Interviewer: The target is a winged helix-turn-helix domain-containing protein from Enterobacter cloacae.

Target sequence: MQYLLDGIVHYNDESRILTDNKREVELSLATSRLLNALIDANNSQVSRTELLEKVWEEHGLVASDNNLNRNISLLRKALLEFSLEDKIETIPKQGFVLHCQCTRVSTTRNSAYEKFKKICSSHR

Starting antibody Fv: VH: EVKLEESGGGLVQPGGSMKLSCAASGFTFSKFWMDWVRQSPEKGLEWVAEIESKHHNYAIHYAESVKGRFTVSRDDSKSSVYLQMNSLRAEDTGIYYCSGYRLHYWGQGTLVTVSA VL: QVVLTQSPGIMSASPGEKVTITCSASSSVRYVYWFQQKPGTSPKLWIYSTSVLASGVPARFRGSGSGTSYSLTISRMEAEDAATYYCQQSYRYPVTFGGGTKLEIK

Here is the predicted structure of the unmutated complex.
């Protein structure tokens, strides 16, 4: 998936790269999963519990509040390179909100191949 | 509403100097790099200079054709970017635009004519 | 420096025709931007990062390409689409623009 964040920054969730066509920042796997969960919530709050599940527990990893706080800080640092750090709001003791117009965009991949993949998965 | 307004253009002799200004409003000016782009019938659109935000240490880049002659600067307290042009040549003639927010917004342009 | 070569330099299209404008880069770039300019006005960002339409751009516009070969397509020409279109890259300094394509309505 590719996303355009606030009309400024491309995010590719497969490569885990944020770019504005001038600079690039690569996210760690955990930080990328965190960003994905916030994007999927579409400007709605995501609880700390849900983030712990989506980023770590669903992948067989041990979750902790300290790791969540660290990854929020790392995500803010990455977004700071594009002046988007203020888009993540902390709701104390509850969760986080990404305040972003996040538009899903067409990929640079061959769209015929992506269409073929969808047909193949629908035969399951 | 985002607004960019260039000023300071006019007629100047070869070898002369001129300073362009661009006042910005409607976005958080200090967070974004700013560009100068010029346009002429002969060369079309030509990027001139860029100055980064404070976060990127106000880093500056110039087109090779203007290095050593042009100086870009900014004043975040006035939401303004400037272009000091020295040792002007006929080929510097054109409409000068300031552009911001990753080239999303352009001013109306100011005409610079370098002619004897 | 990356040279962007646009083709054609000038073209005319009747209402409803499909229009394709190309932008060829002298070395690989990751993305191009497209700008629309009408006489007496400044350029407008039209297509971001190869394929993303700017706000208010009609859905009949499409951008595509990769590497050194990029295109802007209008599925059905409208009179309001008459303008000059420029491609641009910022992947490598200096930032460069294509020479422009003047699109006229027949």
């Amino acid at each position: 998936m590719q996303y355009l964040l606030d009309g400024i920054v491309h995010y590719n969730d497969e490569s885990r790269i944020l770019t504005d066509n001038k600079r690039e920042v690569e996210l760690s796997l955990a930080t990328s999963r965190l960003l994905n969960a916030l994007i999927d919530a579409n400007n709605s709050q995501v609880s700390r519990t849900e983030l712990l599940e989506k980023v770590w527990e669903e992948h067989g990893l041990v979750a902790s509040d300290n790791n969540l706080n660290r990854n929020i800080s790392l995500l803010r640092k990455a977004l700071l390179e594009f002046s988007l750090e203020d888009k993540i709001e902390t709701i104390p003791k509850q969760g986080f909100v990404l305040h972003c117009q996040c538009t899903r965009v067409s990929t640079t991949r061959n769209s015929a191949y992506e269409k073929f993949k969808k047909i193949c998965s629908s035969h399951r | 509403e985002v607004k960019l307004e260039e000023s300071g253009g006019g007629l100047v002799q070869p070898g002369g100097s001129m300073k362009l200004s661009c006042a910005a409003s409607g976005f958080t000016f200090s967070k974004f790099w700013m560009d100068w782009v010029r346009q002429s019938p002969e060369k079309g659109l030509e990027w001139v200079a860029e100055i980064e935000s404070k976060h990127h240490n106000y880093a500056i880049h110039y087109a090779e054709s203007v290095k050593g002659r042009f100086t870009v600067s900014r004043d975040d307290s006035k939401s303004s970017v400037y272009l000091q042009m020295n040792s002007l040549r006929a080929e510097d003639t054109g409409i000068y635009y300031c552009s911001g927010y990753r080239l999303h917004y352009w001013g109306q342009g100011t005409l610079v004519t370098v002619s004897a | 420096q990356v040279v962007l070569t646009q083709s054609p330099g000038i073209m005319s299209a009747s209402p409803g025709e499909k229009v394709t404008i190309t932008c060829s880069a002298s070395s690989s770039v990751r993305y191009v931007y497209w700008f629309q300019q009408k006489p007496g006005t400044s350029p407008k960002l039209w297509i971001y990062s190869t394929s993303v339409l700017a706000s208010g751009v009609p859905a009949r516009f499409r951008g595509s390409g990769s590497g050194t070969s990029y295109s802007l397509t209008i599925s059905r020409m409208e009179a309001e689409d008459a303008a000059t279109y420029y491609c641009q890259q910022s992947y490598r300094y200096p930032v460069t623009f294509g020479g422009g394509t003047k699109l006229e309505i027949k």

All structures and outcomes here are computed predictions, not measurements.

Numbering each chain sequentially, we begin with VH Y101N, VL Y31F and VL Y48H. These tyrosines touch target Ile8, Asn21 and Leu4, respectively. What is your verdict?

Designer: Unfavourable; predicted binding goes down. The variant has no reliable placement, so its contacts are unknown. Replacing tyrosines beside Ile8 and Leu4 may cost hydrophobic packing, but no single swap can be blamed.

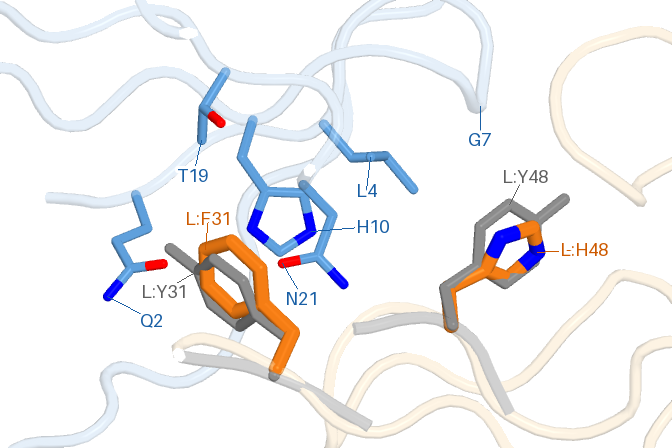
VL Y31F and Y48H near target Leu4, His10 and Asn21, overlaid on the starting pose, with old side chains gray, new ones orange and target residues blue. In every panel, a dashed line is a polar contact in that particular model; the text follows the consensus of the predictions, so the two can differ.

Interviewer: Next come VH Y101Q, VL R30W and VL Y33V. VH Tyr101 rests on target Ile8, VL Arg30 pairs with target Glu24, and VL Tyr33 touches target Asn21. Does binding go down?

Designer: Yes, it is predicted to fall sharply, again without a dependable pose. Two rings and a salt-bridging charge go at once, and any of them could matter.

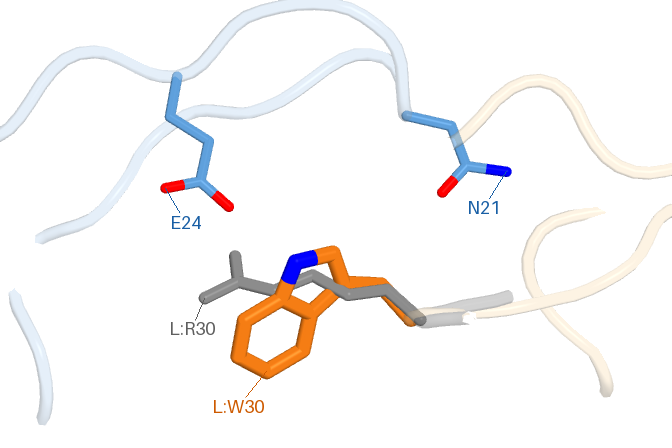
VL R30W near target Asn21 and Glu24, overlaid on the starting pose.

Interviewer: Take VH E50F, VH Y101M and VL S90H. VH Glu50 forms a salt bridge with target Lys22, VH Tyr101 meets Ile8, and VL Ser90 grazes Asn21 and Lys22. Is affinity gained or lost?

Designer: Much of the predicted affinity is lost, and the pose is uncertain. Depriving target Lys22 of an acidic partner could be costly. All three variants so far also remove VH Tyr101, which suggests it matters without proving it. The starting design remains the current lead.

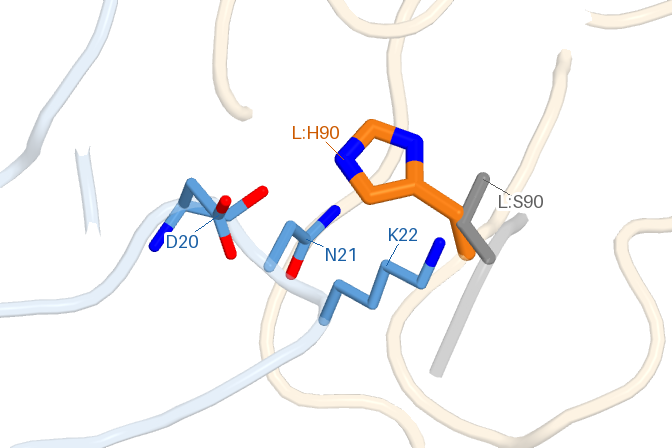
VL S90H near target Asp20, Asn21 and Lys22, overlaid on the starting pose.

Interviewer: VH Ser53 has no stable contact. VH His55 lies against target Leu80 and Glu81, hydrogen-bonding to the latter, and VL Arg30 pairs with target Glu24. Can I order VH S53R, VH H55Y and VL R30N without losing binding?

Designer: Yes, predicted binding improves, making this the current lead. VH Arg53 hydrogen-bonds to the backbone of target Leu80 and Glu81, and both bonds to and leans on Ser83. VH Tyr55 keeps the histidine's contacts, while VL Asn30 trades the salt bridge for a hydrogen bond to target Asn21. Arginine's reach probably suits the backbone carbonyls at this helix end, though the swaps share the credit.

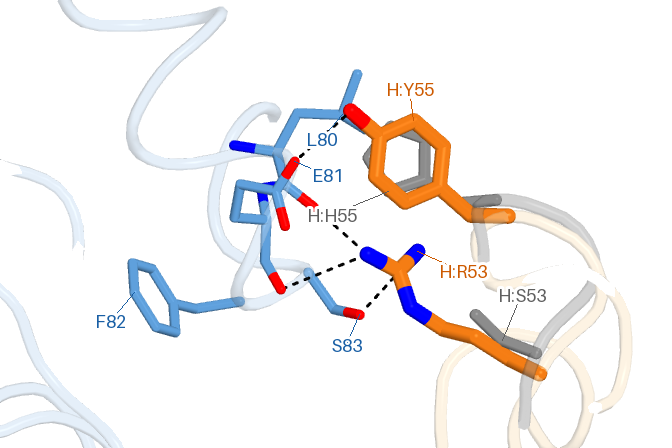
VH H55Y and S53R beside target Leu80, Glu81 and Ser83.

Interviewer: In that lead, VH Phe32 touches target Ile8, VH Arg102 touches Asp20, and VL Val95 has no lasting partner. Do VH F32Y, VH R102Y and VL V95Y impair binding?

Designer: No, they improve it in the prediction, and all carry forward. VH Tyr32 contacts target Ser83, VH Tyr102 covers Ile8 and Asp20 and hydrogen-bonds to Asp20, and VL Tyr95 hydrogen-bonds to Lys22. VL Tyr31 and Ser49 lose packing against target Asn21 and His10. A ring with a hydroxyl plausibly fits the mixed hydrophobic and acidic patch facing VH 102, but that swap is not isolated.

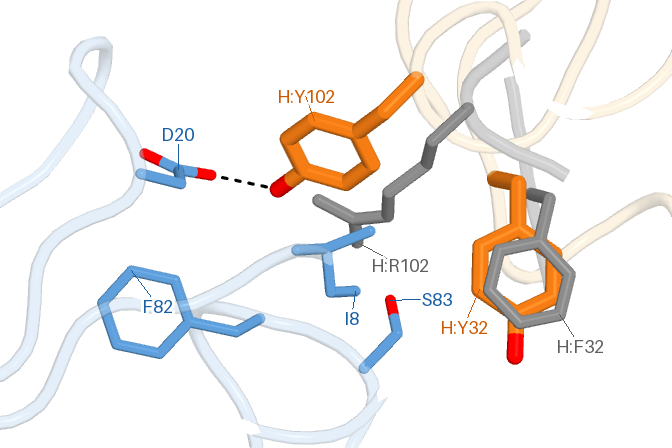
VH R102Y and F32Y with target Ile8, Asp20 and Ser83.

Interviewer: VL Val52 now sits against target Leu4 and Thr103. How do you judge VL V52M?

Designer: Favourable; modelled binding goes up, and the swap joins the current lead. VL Met52 keeps only Thr103. Elsewhere, VH Trp33 gains contact with target Asp20 and VL Tyr31 with Asn21, while VL Ser49 loses its hydrogen bond to His10. Flexible methionine may let the interface settle, but its own contacts do not explain the gain.

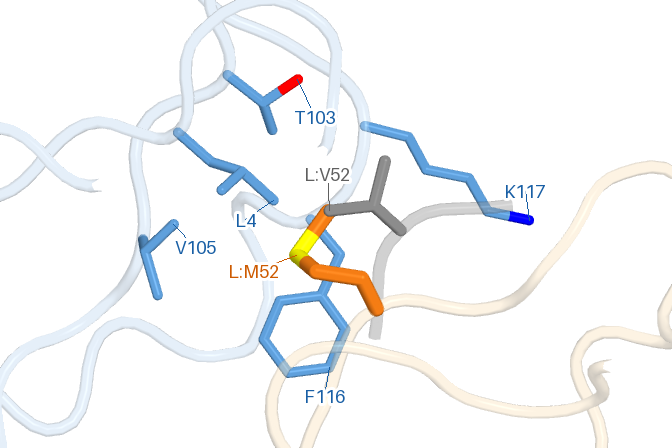
VL V52M near target Leu4, Thr103 and Val105.

Interviewer: VL Tyr91 only brushes target Asn21. Does binding drop with VL Y91D?

Designer: Yes, steeply, according to the prediction. VL Asp91 hydrogen-bonds to target Asn21, but the pose shifts. VL Tyr31 and Ser90 lose their bonds to Asn21, and VH Tyr101 loses its bond to the Asp6 backbone. New bonds from VL Tyr31 and Ser49 to target His10 apparently cannot compensate. The ring may help position the binder's loops.

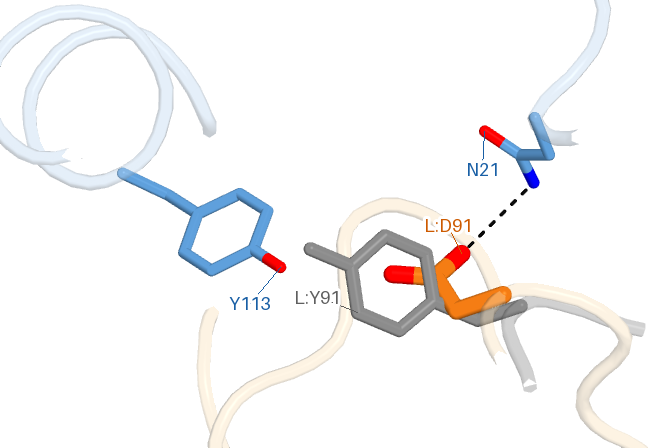
VL Y91D with target Asn21 and Tyr113.

Interviewer: VL Tyr31 contacts target His10 and Asn21, hydrogen-bonding to Asn21. VL Tyr48 covers Leu4 and Gly7, and VL Met52 meets Thr103. Tell me whether combining VL Y31F, Y48D and M52T gains or loses affinity.

Designer: It loses a great deal of computed affinity. VL Phe31 keeps the packing without the hydrogen bond, VL Asp48 hardly reaches target Leu4 and Gly7, and VL Thr52 touches Leu4 instead of Thr103. I suspect the short, charged aspartate on a nonpolar patch, though the other swaps may contribute.

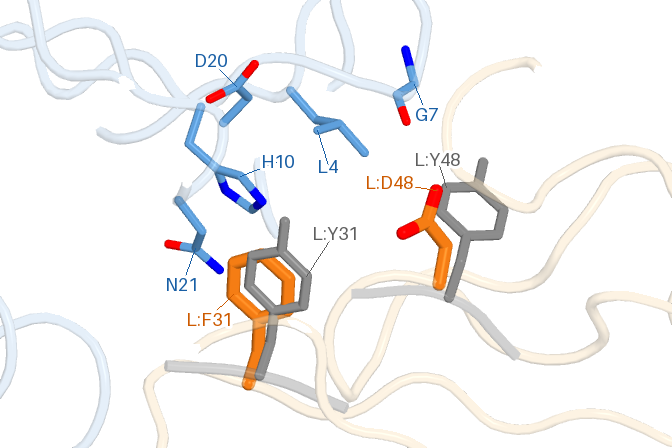
VL Y31F and Y48D with target Leu4, Gly7, His10 and Asn21.

Interviewer: VH Trp33 lies against target Asp20 and Lys22. Is VH W33F safe to order?

Designer: Yes, binding is expected to improve, and this becomes the current lead. VH Phe33 keeps Lys22 and gives up Asp20. VL Tyr91 gains packing against target Asn21, while VL Ser90 loses its backbone bond there. Perhaps the smaller ring fits better along the lysine's hydrocarbon stem.

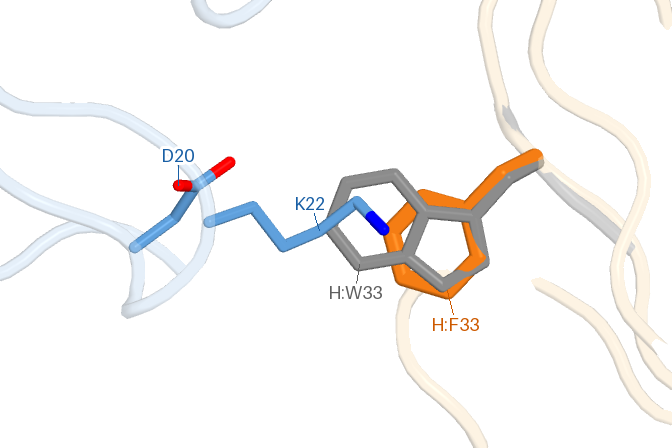
VH W33F beside target Asp20 and Lys22.

Interviewer: VL Tyr31 still rests against target His10 and Asn21. Does VL Y31L impair binding?

Designer: No; predicted binding is essentially intact, and the current lead keeps its tyrosine. VL Leu31 touches the same residues, although VL Tyr91 loses its packing with Asn21. Nonpolar bulk seems sufficient here.

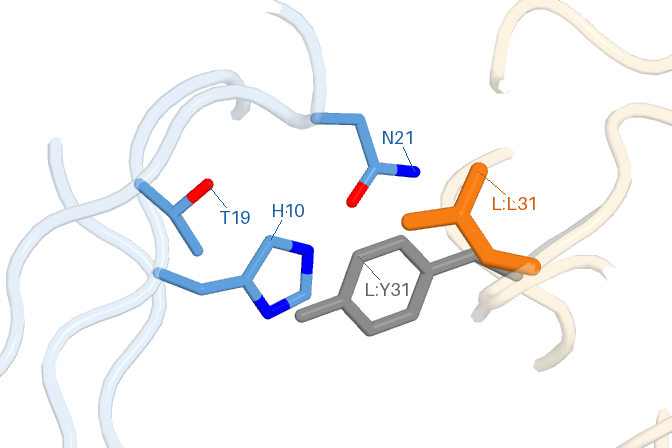
VL Y31L near target His10, Thr19 and Asn21.

Interviewer: VH Tyr32 now just skims target Ile8 and Ser83. Your verdict on VH Y32P?

Designer: Strongly unfavourable; predicted binding plunges. VH Pro32 has no consistent contact, and VH His104 loses its hydrogen bond to the target Gly7 backbone, though VL Ser49 regains one to His10. Proline restricts the backbone and lacks an amide hydrogen, so it may distort CDR-H1.

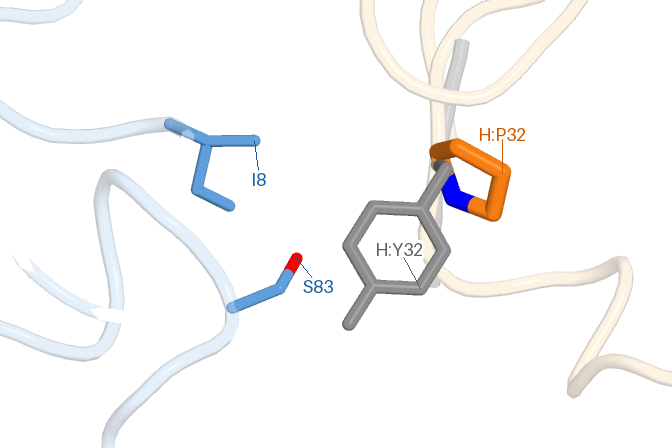
VH Y32P near target Ile8 and Ser83.

Interviewer: Consider VH R53N, VH H104Q and VL Y31F. VH Arg53 bonds to target Leu80, Glu81 and Ser83, VH His104 bonds to the Gly7 backbone, and VL Tyr31 touches His10 and Asn21. Does binding weaken?

Designer: Yes, markedly in the prediction, with no trustworthy pose. Since VL 31 tolerates leucine, the VH swaps are likelier causes. Asparagine may be too short to replace arginine's bonds.

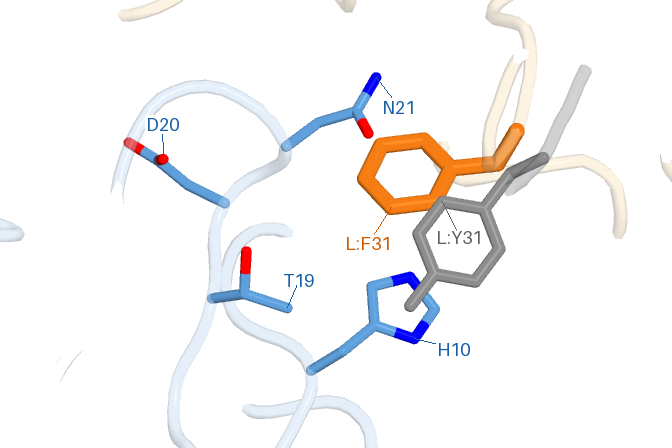
VL Y31F near target His10 and Asn21, overlaid on the current lead's pose.

Interviewer: VH Tyr55 engages target Leu80 and Glu81, VH Tyr102 engages Ile8 and Asp20, and VL Ser49 grazes Leu4, Gly7 and His10. Do VH Y55R, VH Y102V and VL S49N gain or lose affinity?

Designer: They lose modelled affinity heavily, and the variant cannot be placed with confidence. Both tyrosines supply packing and a hydrogen bond to an acid, so their removal is a plausible cause, though the effects are inseparable.

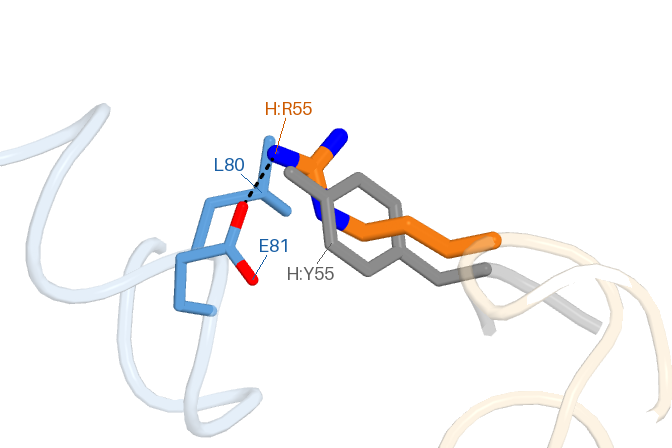
VH Y55R beside target Leu80 and Glu81, overlaid on the current lead's pose.

Interviewer: VL Ser49 makes only glancing contact with target Leu4, Gly7 and His10. Can I order VL S49F without losing binding?

Designer: No, predicted binding drops. VL Phe49 reaches target Leu4, Ile8, Val9, His10 and Asp20, but VL Asn30 loses its bond to Asn21, VL Tyr31 leaves His10, and VL Met52 moves from Thr103 to Leu4 and His10. The ring seems to gain contacts by displacing its neighbours.

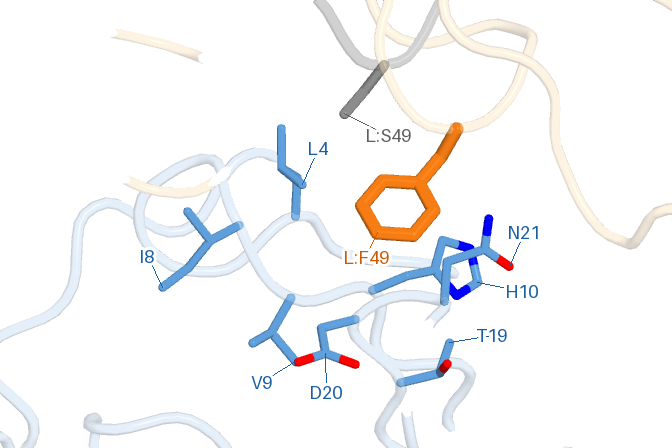
VL S49F among target Leu4, Ile8, Val9, His10 and Asp20.

Interviewer: Which design is best overall?

Designer: The lead from the W33F round, carrying VH F32Y, W33F, S53R, H55Y and R102Y with VL R30N, V52M and V95Y. It has a confidently modelled interface and is predicted to bind far better than the start.

Final sequence: VH: EVKLEESGGGLVQPGGSMKLSCAASGFTFSKYFMDWVRQSPEKGLEWVAEIERKYHNYAIHYAESVKGRFTVSRDDSKSSVYLQMNSLRAEDTGIYYCSGYYLHYWGQGTLVTVSA VL: QVVLTQSPGIMSASPGEKVTITCSASSSVNYVYWFQQKPGTSPKLWIYSTSMLASGVPARFRGSGSGTSYSLTISRMEAEDAATYYCQQSYRYPYTFGGGTKLEIK

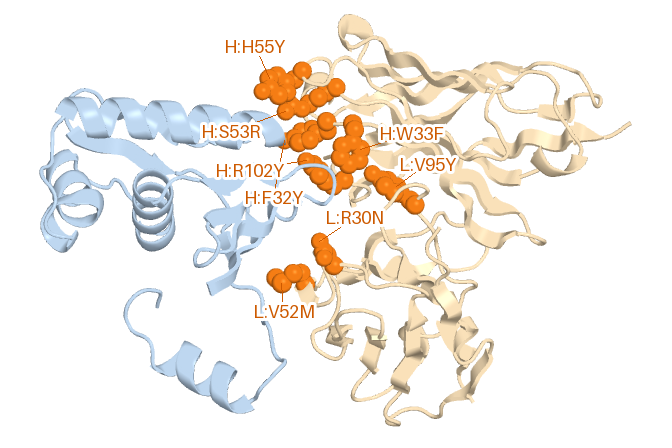
The final complex, with the target pale blue, the binder pale orange and changed side chains as orange spheres.

Interviewer: What does this target want from a binder?

Designer: The predictions favour acids at VH 50 and 52 facing target Lys22 and Arg23, with phenylalanine at VH 33 against Lys22. Along target Leu80 to Asp86, they favour the long hydrogen-bond donors VH Lys31 and Arg53, alongside VH Tyr55. Rings suit the stretch from target Leu4 to Ile8: VL Tyr48 and VH Tyr101, Tyr102 and His104, with Tyr102 also bonding to Asp20. Many of these preferences rest on contacts or grouped swaps.

Single swaps support methionine over valine at VL 52 near target Thr103, and either tyrosine or leucine at VL 31 near His10 and Asn21. The predictions argue against proline at VH 32, aspartate at VL 91 and a bulky ring at VL 49. A lightly contacting residue can still matter, and added contacts may not pay when they disturb existing ones.